# Reshaping a nanobody against FliT

The surface this nanobody covers is mostly helical and centers on the N-terminal stretch of the flagellar protein FliT from Piscirickettsiaceae. It mixes hydrophobic side chains with polar and charged ones.

The target sequence, possibly one domain of the protein: MTPAFLNCLHESQLLLDLAQKGDWDAFIERHSAWSHQVDNVIQSSSKDEPEGTSIRQLLNDVDEIRSLIRHRMTELESQVSSGRQQKQAVKQYLK

The starting nanobody, 113 residues long: DVQLVESGGGLVQPGGSLRLSCAASESTSSSKVLAWYRQGPGEQRELVAVILRNGGTAYADSVKGRFTISRDNAKNMVYLLMSNLRPEDTAVYYCNRGTLGPWGQGTQVTVSS

Modelled complex:
Amino acid sequence: MTPAFLNCLHESQLLLDLAQKGDWDAFIERHSAWSHQVDNVIQSSSKDEPEGTSIRQLLNDVDEIRSLIRHRMTELESQVSSGRQQKQAVKQYLK
Amino acid sequence: DVQLVESGGGLVQPGGSLRLSCAASESTSSSKVLAWYRQGPGEQRELVAVILRNGGTAYADSVKGRFTISRDNAKNMVYLLMSNLRPEDTAVYYCNRGTLGPWGQGTQVTVSS
Repeated sequence: MTPAFLNCLHESQLLLDLAQKGDWDAFIERHSAWSHQVDNVIQSSSKDEPEGTSIRQLLNDVDEIRSLIRHRMTELESQVSSGRQQKQAVKQYLK
Repeated sequence: DVQLVESGGGLVQPGGSLRLSCAASESTSSSKVLAWYRQGPGEQRELVAVILRNGGTAYADSVKGRFTISRDNAKNMVYLLMSNLRPEDTAVYYCNRGTLGPWGQGTQVTVSS
């Protein structure tokens, strides 16, 4: 595995660990740099793959990270909706 | 916050073997992804082996087939078994949880005939 590819795979695994811990502040801080690394590696290595499992693992990690981001956004949207509903209920009783 | 202490380095002849150890100061799942790096004289630190979250492993081409990374979660230990050592493996070896964590002192491996 090339150094650039190995580093990219390692960083994607760190992002998954951060998401599992719920440390979203650290996740967000690292995500932008990781995304650029993935783009660079994919552009550079498309022709000659040393092992199919290495590319497959990186792509699986990209898909999993993407899915975790979507799930997190849905959670945050639900929290905002619940806050709106609670505010409406309190308004009815106070006015 | 997690201190990582490397040990097990030494002087060894070409073709020899060593096992490096990395002890973590706390037992946490936050250490699921661990890696070994090395830095040769006048060189930049390079990643040589990593444990993935699923327990799988990945290696740099320069060490593949000769180095084995492993973990003992009960003891909070990570190991690097190095075999068929070559003079170009001479370096200070470090373990780390990521690129942002503080680096330990490392453990010197010297391969010399």

All structures and binding effects here are computational predictions, with no measurements behind them. Numbering runs sequentially along each chain, without an antibody scheme. Each round makes its swaps in the current lead, initially the starting nanobody.

## Round 1: leucine 52 to phenylalanine, tyrosine 59 to isoleucine

The pair is predicted to destabilize the complex. In the lead, CDR2's Leu52 rests against target Leu9 and Gln13, while Tyr59 grazes target Met1 and Leu6. A ring at 52 may be too bulky, but the variant has no reliable pose to inspect.

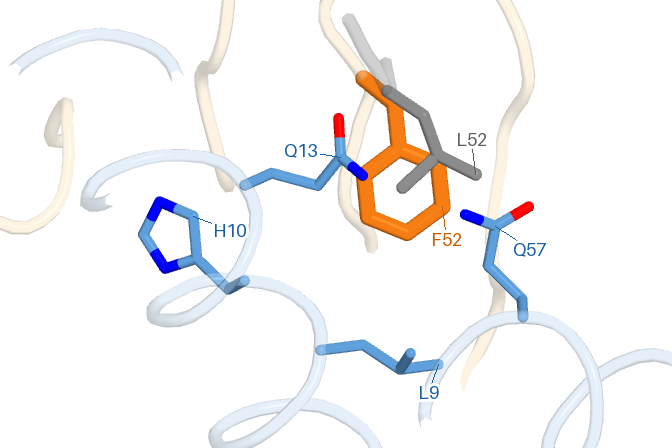
Leucine 52 to phenylalanine near target Leu9 and Gln13, with the old side chain gray, the new one orange and target residues blue. Only one of the repeated predictions is pictured each time, with dashes for its possible hydrogen bonds; a bond that most other predictions lack is treated as absent in the text.

## Round 2: valine 50 to threonine, arginine 53 to threonine, threonine 99 to histidine

The calculation sees little difference, so the lead stays. Thr50 adds a hydrogen bond to target His10. Thr53 gains one to target Gln13 but gives up arginine's reach to Leu16 and Gln20. In CDR3, His99 loses threonine's hydrogen bonds to target Glu11 and Arg30. Gains and losses may cancel.

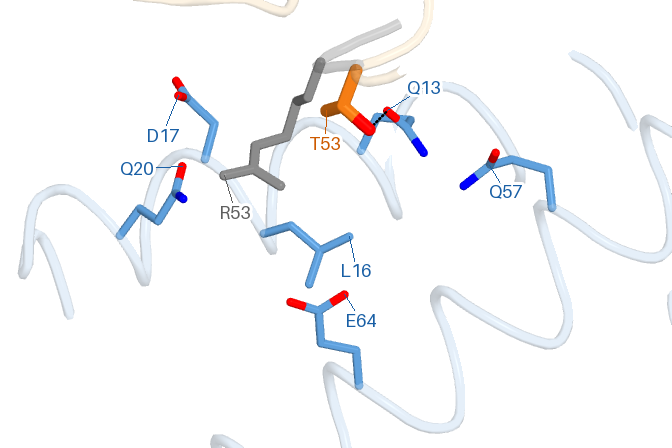
Arginine 53 to threonine beside target Gln13, Leu16 and Gln20.

## Round 3: leucine 52 to tryptophan, asparagine 54 to methionine, threonine 99 to aspartate, leucine 100 to isoleucine

This set underperforms in silico and yields no dependable pose. It enlarges residue 52 and puts a negative charge where Thr99 bonded to target Glu11. Either could hurt, but four simultaneous swaps leave the cause open.

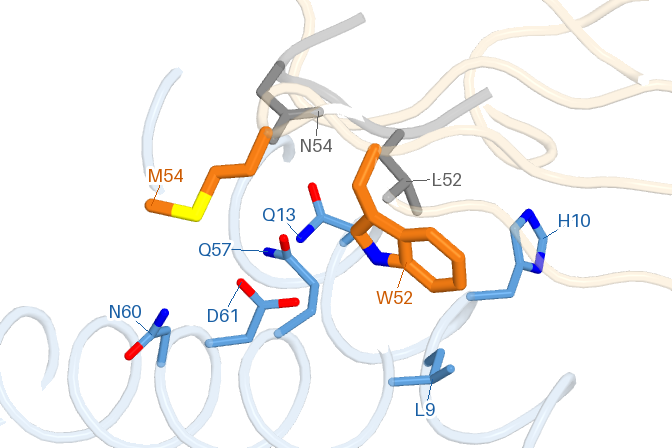
Leucine 52 to tryptophan and asparagine 54 to methionine, with target Leu9, Gln13 and Gln57.

## Round 4: leucine 52 to tyrosine, arginine 53 to lysine, glycine 98 to glutamate

The calculation disfavors these swaps and cannot place the variant with confidence. Lysine keeps the charge at 53 but lacks the guanidinium group of arginine, which reached target Gln20. Gly98 only brushed target His10 and Leu14, and glutamate's own effect there is unknown.

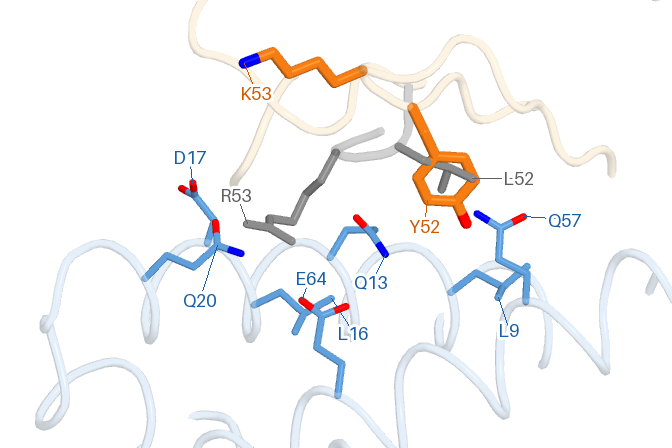
Leucine 52 to tyrosine and arginine 53 to lysine, near target Gln13, Leu16 and Gln20.

## Round 5: alanine 35 to glutamate

This single swap is predicted to diminish binding. Ala35 sits against target His10, which the nanobody's Tyr37, Leu47 and Val50 also surround. No trustworthy pose emerges, but a long, charged side chain probably fits poorly in such close quarters.

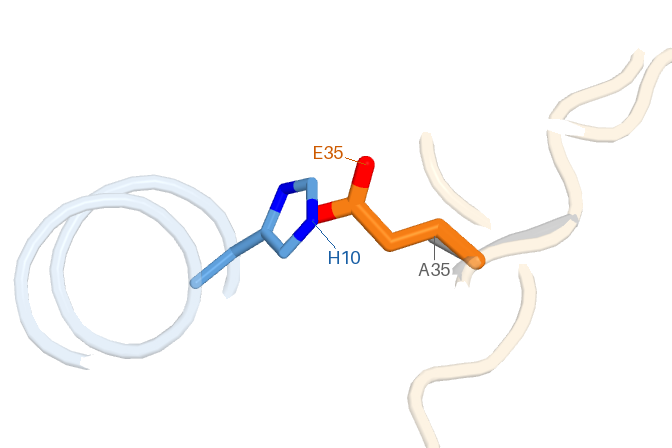
Alanine 35 to glutamate beside target His10, with the variant laid onto the earlier design's pose.

## Round 6: lysine 32 to threonine, valine 33 to glutamine, leucine 52 to tyrosine, alanine 58 to glutamate

Together these underperform in silico, leaving the pose uncertain. Two swaps enlarge residues that lay against target Gln13, and another brings a charge near the hydrophobic Met1, Leu6 and Leu9 of FliT. Crowding and charge burial are both plausible.

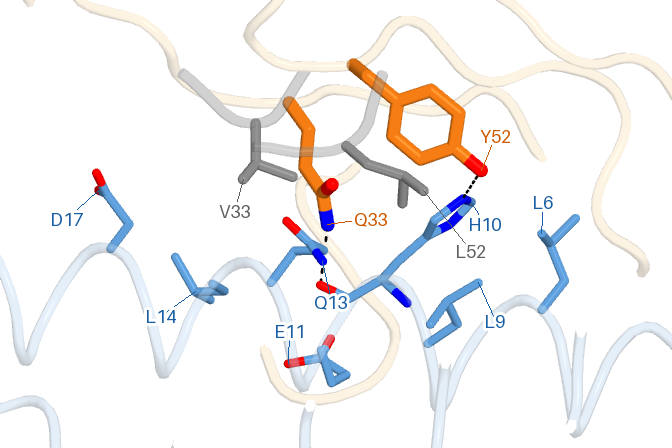
Valine 33 to glutamine and leucine 52 to tyrosine, with target Leu9, Gln13 and Leu14.

## Round 7: valine 33 to glycine, alanine 58 to phenylalanine

The pair is predicted to boost binding and becomes the current lead. Where Ala58 hardly reached FliT, Phe58 lies against target Met1, Leu9, Ser54 and Gln57. Gly33 gives up valine's packing on target Gln13 and Leu14, and the nanobody's Leu52 leaves target Leu9. The ring looks like the gain, though glycine may help the surfaces settle together.

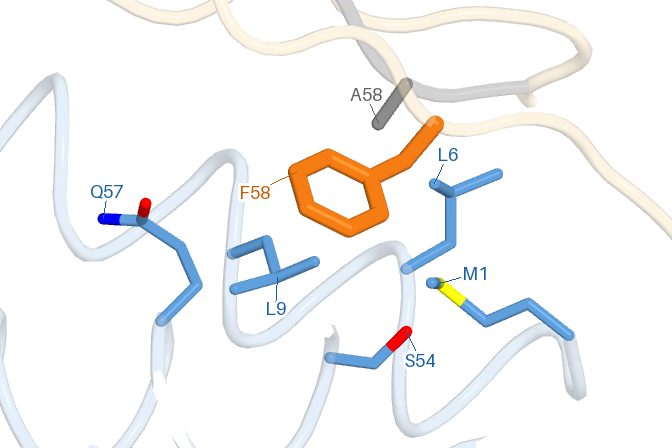
Alanine 58 to phenylalanine among target Met1, Leu9, Ser54 and Gln57.

## Round 8: glycine 33 to serine, leucine 52 to glutamine

These swaps are disfavored by the calculation. Ser33 gains a hydrogen bond to target His10, and Gln52 gains bonds to target Gln57 and Asp61, but the nanobody's Tyr37 stops packing on His10. The new bonds may not repay that loss and the cost of stripping water from polar groups.

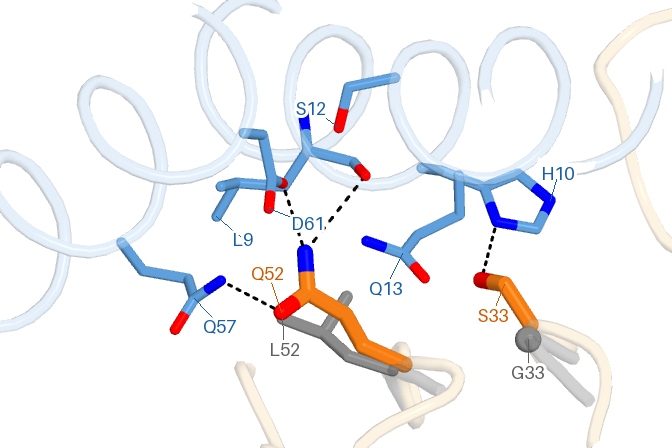
Leucine 52 to glutamine and glycine 33 to serine, with target His10, Gln57 and Asp61.

## Round 9: asparagine 54 to glutamine

One extra methylene is predicted to destabilize the complex. In the current lead, CDR2's Asn54 hydrogen-bonds to target Gln57, whereas Gln54 holds no steady contact. The nanobody's Arg53 gains a salt bridge to target Glu64, apparently too little to compensate.

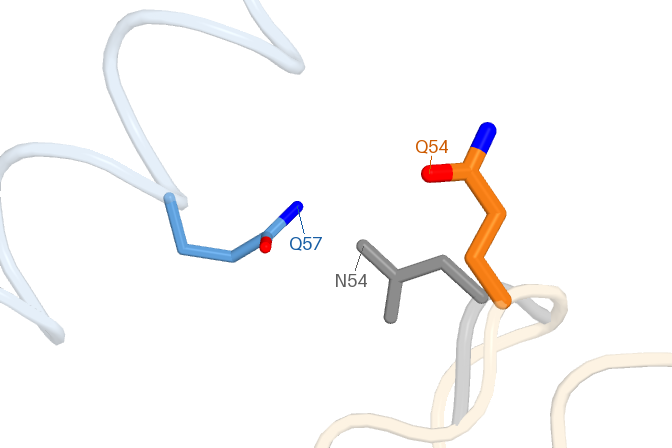
Asparagine 54 to glutamine near target Gln57.

## Round 10: valine 50 to glycine, phenylalanine 58 to leucine

Predicted binding falls sharply, and no convincing pose remains. Val50 covered target Leu6 and His10, and Phe58 spanned the neighboring patch. Shrinking both probably hollows out the hydrophobic part of the interface.

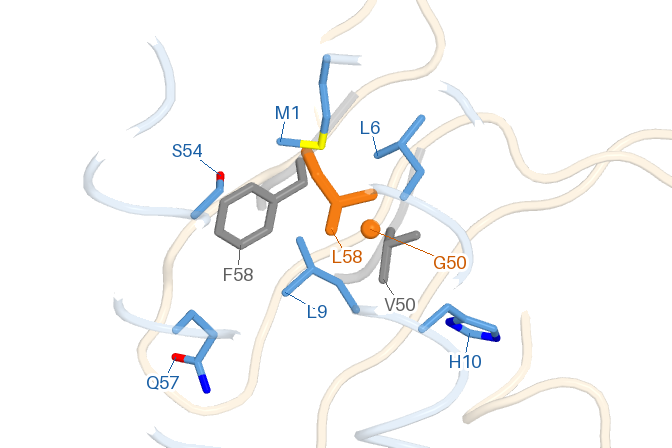
Phenylalanine 58 to leucine and valine 50 to glycine, facing target Leu6, Leu9 and His10.

## Round 11: arginine 97 to glycine, leucine 100 to arginine

The variant roughly ties in silico and is not kept. Gly97 loses arginine's salt bridge to target Asp17 and backbone hydrogen bond to His10, but also removes a positive charge near target Lys21. Arg100 trades packing on target Arg30 for a salt bridge to Glu11, perhaps balancing the losses.

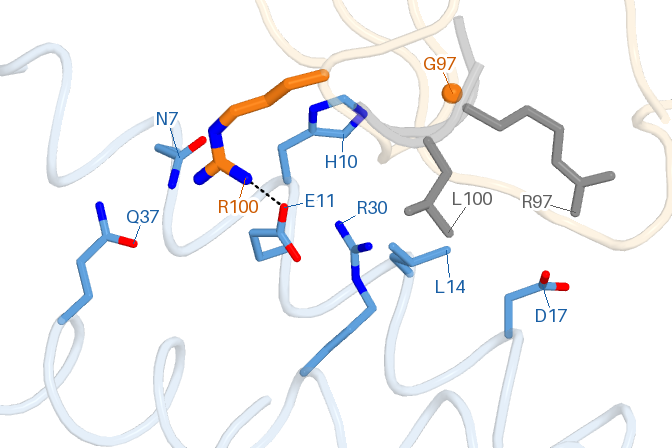
Arginine 97 to glycine and leucine 100 to arginine, with target Glu11, Asp17 and Arg30.

## Round 12: arginine 53 to glutamine, tyrosine 59 to isoleucine, arginine 97 to tryptophan

The calculation strongly disfavors this trio and finds no reliable pose. Both arginines made polar contacts with FliT, yet each was replaced earlier in a variant that held level. Tryptophan's bulk, Ile59 or the combined losses could be responsible.

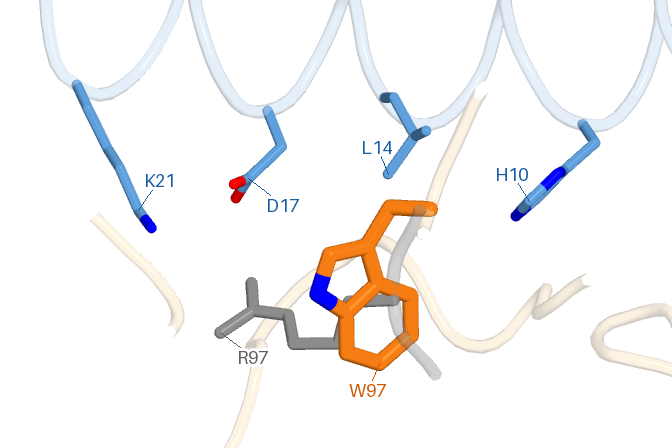
Arginine 97 to tryptophan near target His10, Leu14, Asp17 and Lys21.

## Round 13: glycine 98 to aspartate

This swap is predicted to stabilize the complex and joins the lead. Glycine offered almost no contact, while Asp98 packs against target Leu14 and forms a salt bridge with Arg30. The gain belongs to this swap alone, most likely through its charge pairing.

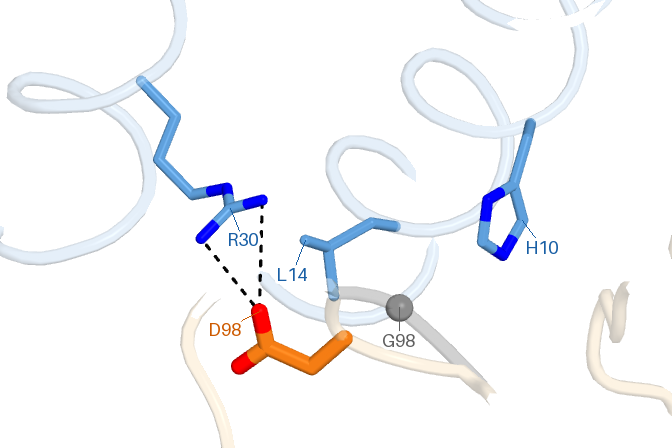
Glycine 98 to aspartate beside target Leu14 and Arg30.

## Round 14: lysine 32 to arginine, leucine 100 to threonine

Predicted binding is essentially unchanged, and the lead stands. In CDR1, Arg32 adds a salt bridge to lysine's packing on target Asp17, but sits near the like-charged Lys21. Thr100 retains little of leucine's contact with target Arg30, which may offset any gain.

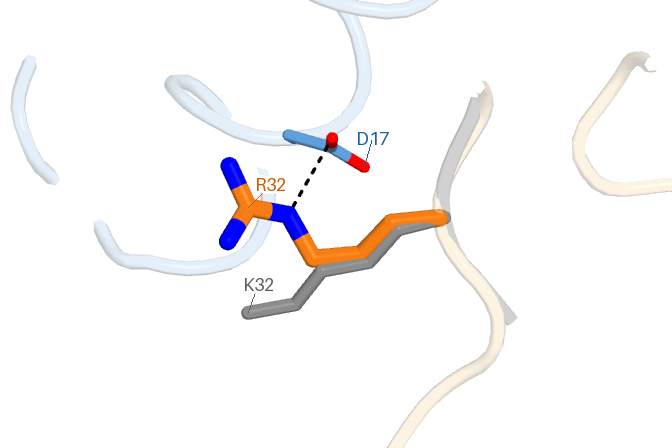
Lysine 32 to arginine at target Asp17.

## Round 15: threonine 28 to isoleucine, lysine 32 to arginine, glycine 56 to lysine

The trio outperforms in silico and is carried forward. Arg32 again bridges to target Asp17 and now also lies along Gln13 and Leu14. Lys56 hydrogen-bonds to target Gln57, which glycine did not, as the nanobody's Asn54 lets go of it. Residue 28 makes no steady contact in either form, and no swap can be credited separately.

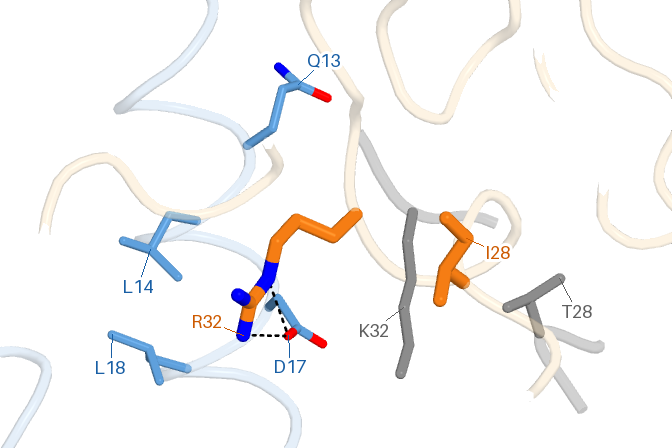
Lysine 32 to arginine and threonine 28 to isoleucine, with target Gln13, Leu14 and Asp17.

## Round 16: serine 30 to glycine, serine 31 to isoleucine, asparagine 54 to aspartate, leucine 100 to glutamine

The calculation favors this set, making it the current lead. The new residues explain little directly: Gly30 and Ile31 skim target Asp17, Asp54 has no steady partner, and Gln100 rests on target Arg30 as leucine did. The nanobody's Arg32, however, moves away from target Lys21 and Leu14, gaining packing on Leu16, a backbone hydrogen bond to Asp17 and a hydrogen bond to Gln20. A reseated CDR1 may be the benefit.

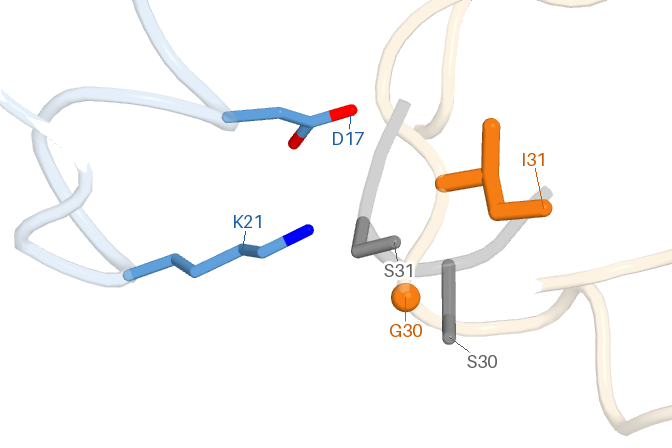
Serine 31 to isoleucine and serine 30 to glycine, near target Asp17 and Lys21.

## Round 17: glycine 33 to leucine, leucine 52 to tyrosine, lysine 56 to arginine, phenylalanine 58 to histidine

These swaps are predicted to diminish binding greatly. His58 keeps target Met1 and Leu9 but loses Thr53, Ser54 and Gln57, while Tyr52 and Arg56 keep their predecessors' partners. Leu33 presses on target His10 and Gln13, and the nanobody loses Ala35's packing and the hydrogen bonds Arg32 had just gained. Added bulk may be wedging the surfaces apart.

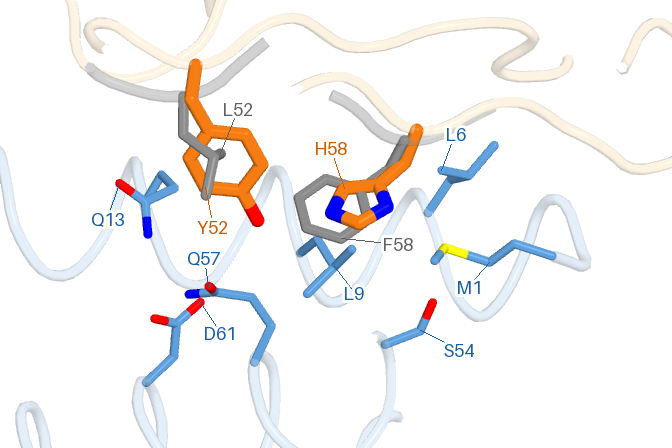
Phenylalanine 58 to histidine and leucine 52 to tyrosine, with target Met1, Leu9, Ser54 and Gln57.

## The final design

The best design is the round 16 lead, which carries the swaps from rounds 7, 13, 15 and 16. It far outperforms the start in silico, with a confidently modelled interface.

Its sequence: DVQLVESGGGLVQPGGSLRLSCAASESISGIRGLAWYRQGPGEQRELVAVILRDGKTFYADSVKGRFTISRDNAKNMVYLLMSNLRPEDTAVYYCNRDTQGPWGQGTQVTVSS

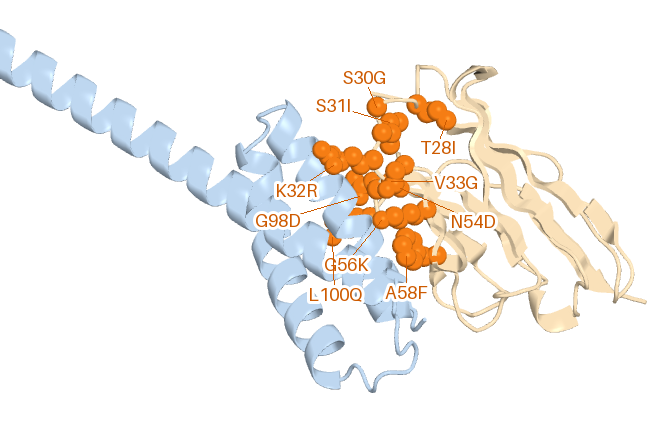
The whole final complex, with FliT pale blue, the nanobody pale orange and side chains that differ from the start as orange spheres.

## What FliT wants from a binder

The predictions favor a snug, uncharged cradle for target His10 and Leu6, built from the nanobody's Ala35, Tyr37, Leu47 and Val50. Beside it, they favor a large hydrophobic ring at 58 covering target Met1, Leu9, Thr53, Ser54 and Gln57. The nanobody's Asp61 holds target Met1 throughout the comparison of start and finish.

Around that core, they favor matched polar partners: Arg32 and Arg97 for target Asp17, Asp98 for target Arg30, Thr99 for target Glu11 and Arg30, and a hydrogen-bonding side chain such as Lys56 for target Gln57. Of these, only Asp98 was introduced alone, and variants lacking Arg97 or Thr99 could still hold level.

The calculations argue against glutamate at 35 and against shrinking 50 and 58 together. Every variant that replaced Leu52 or enlarged residue 33 also fared worse, though always alongside other swaps. Extra hydrogen bonds are not enough for predicted binding when the close fit around target His10 suffers.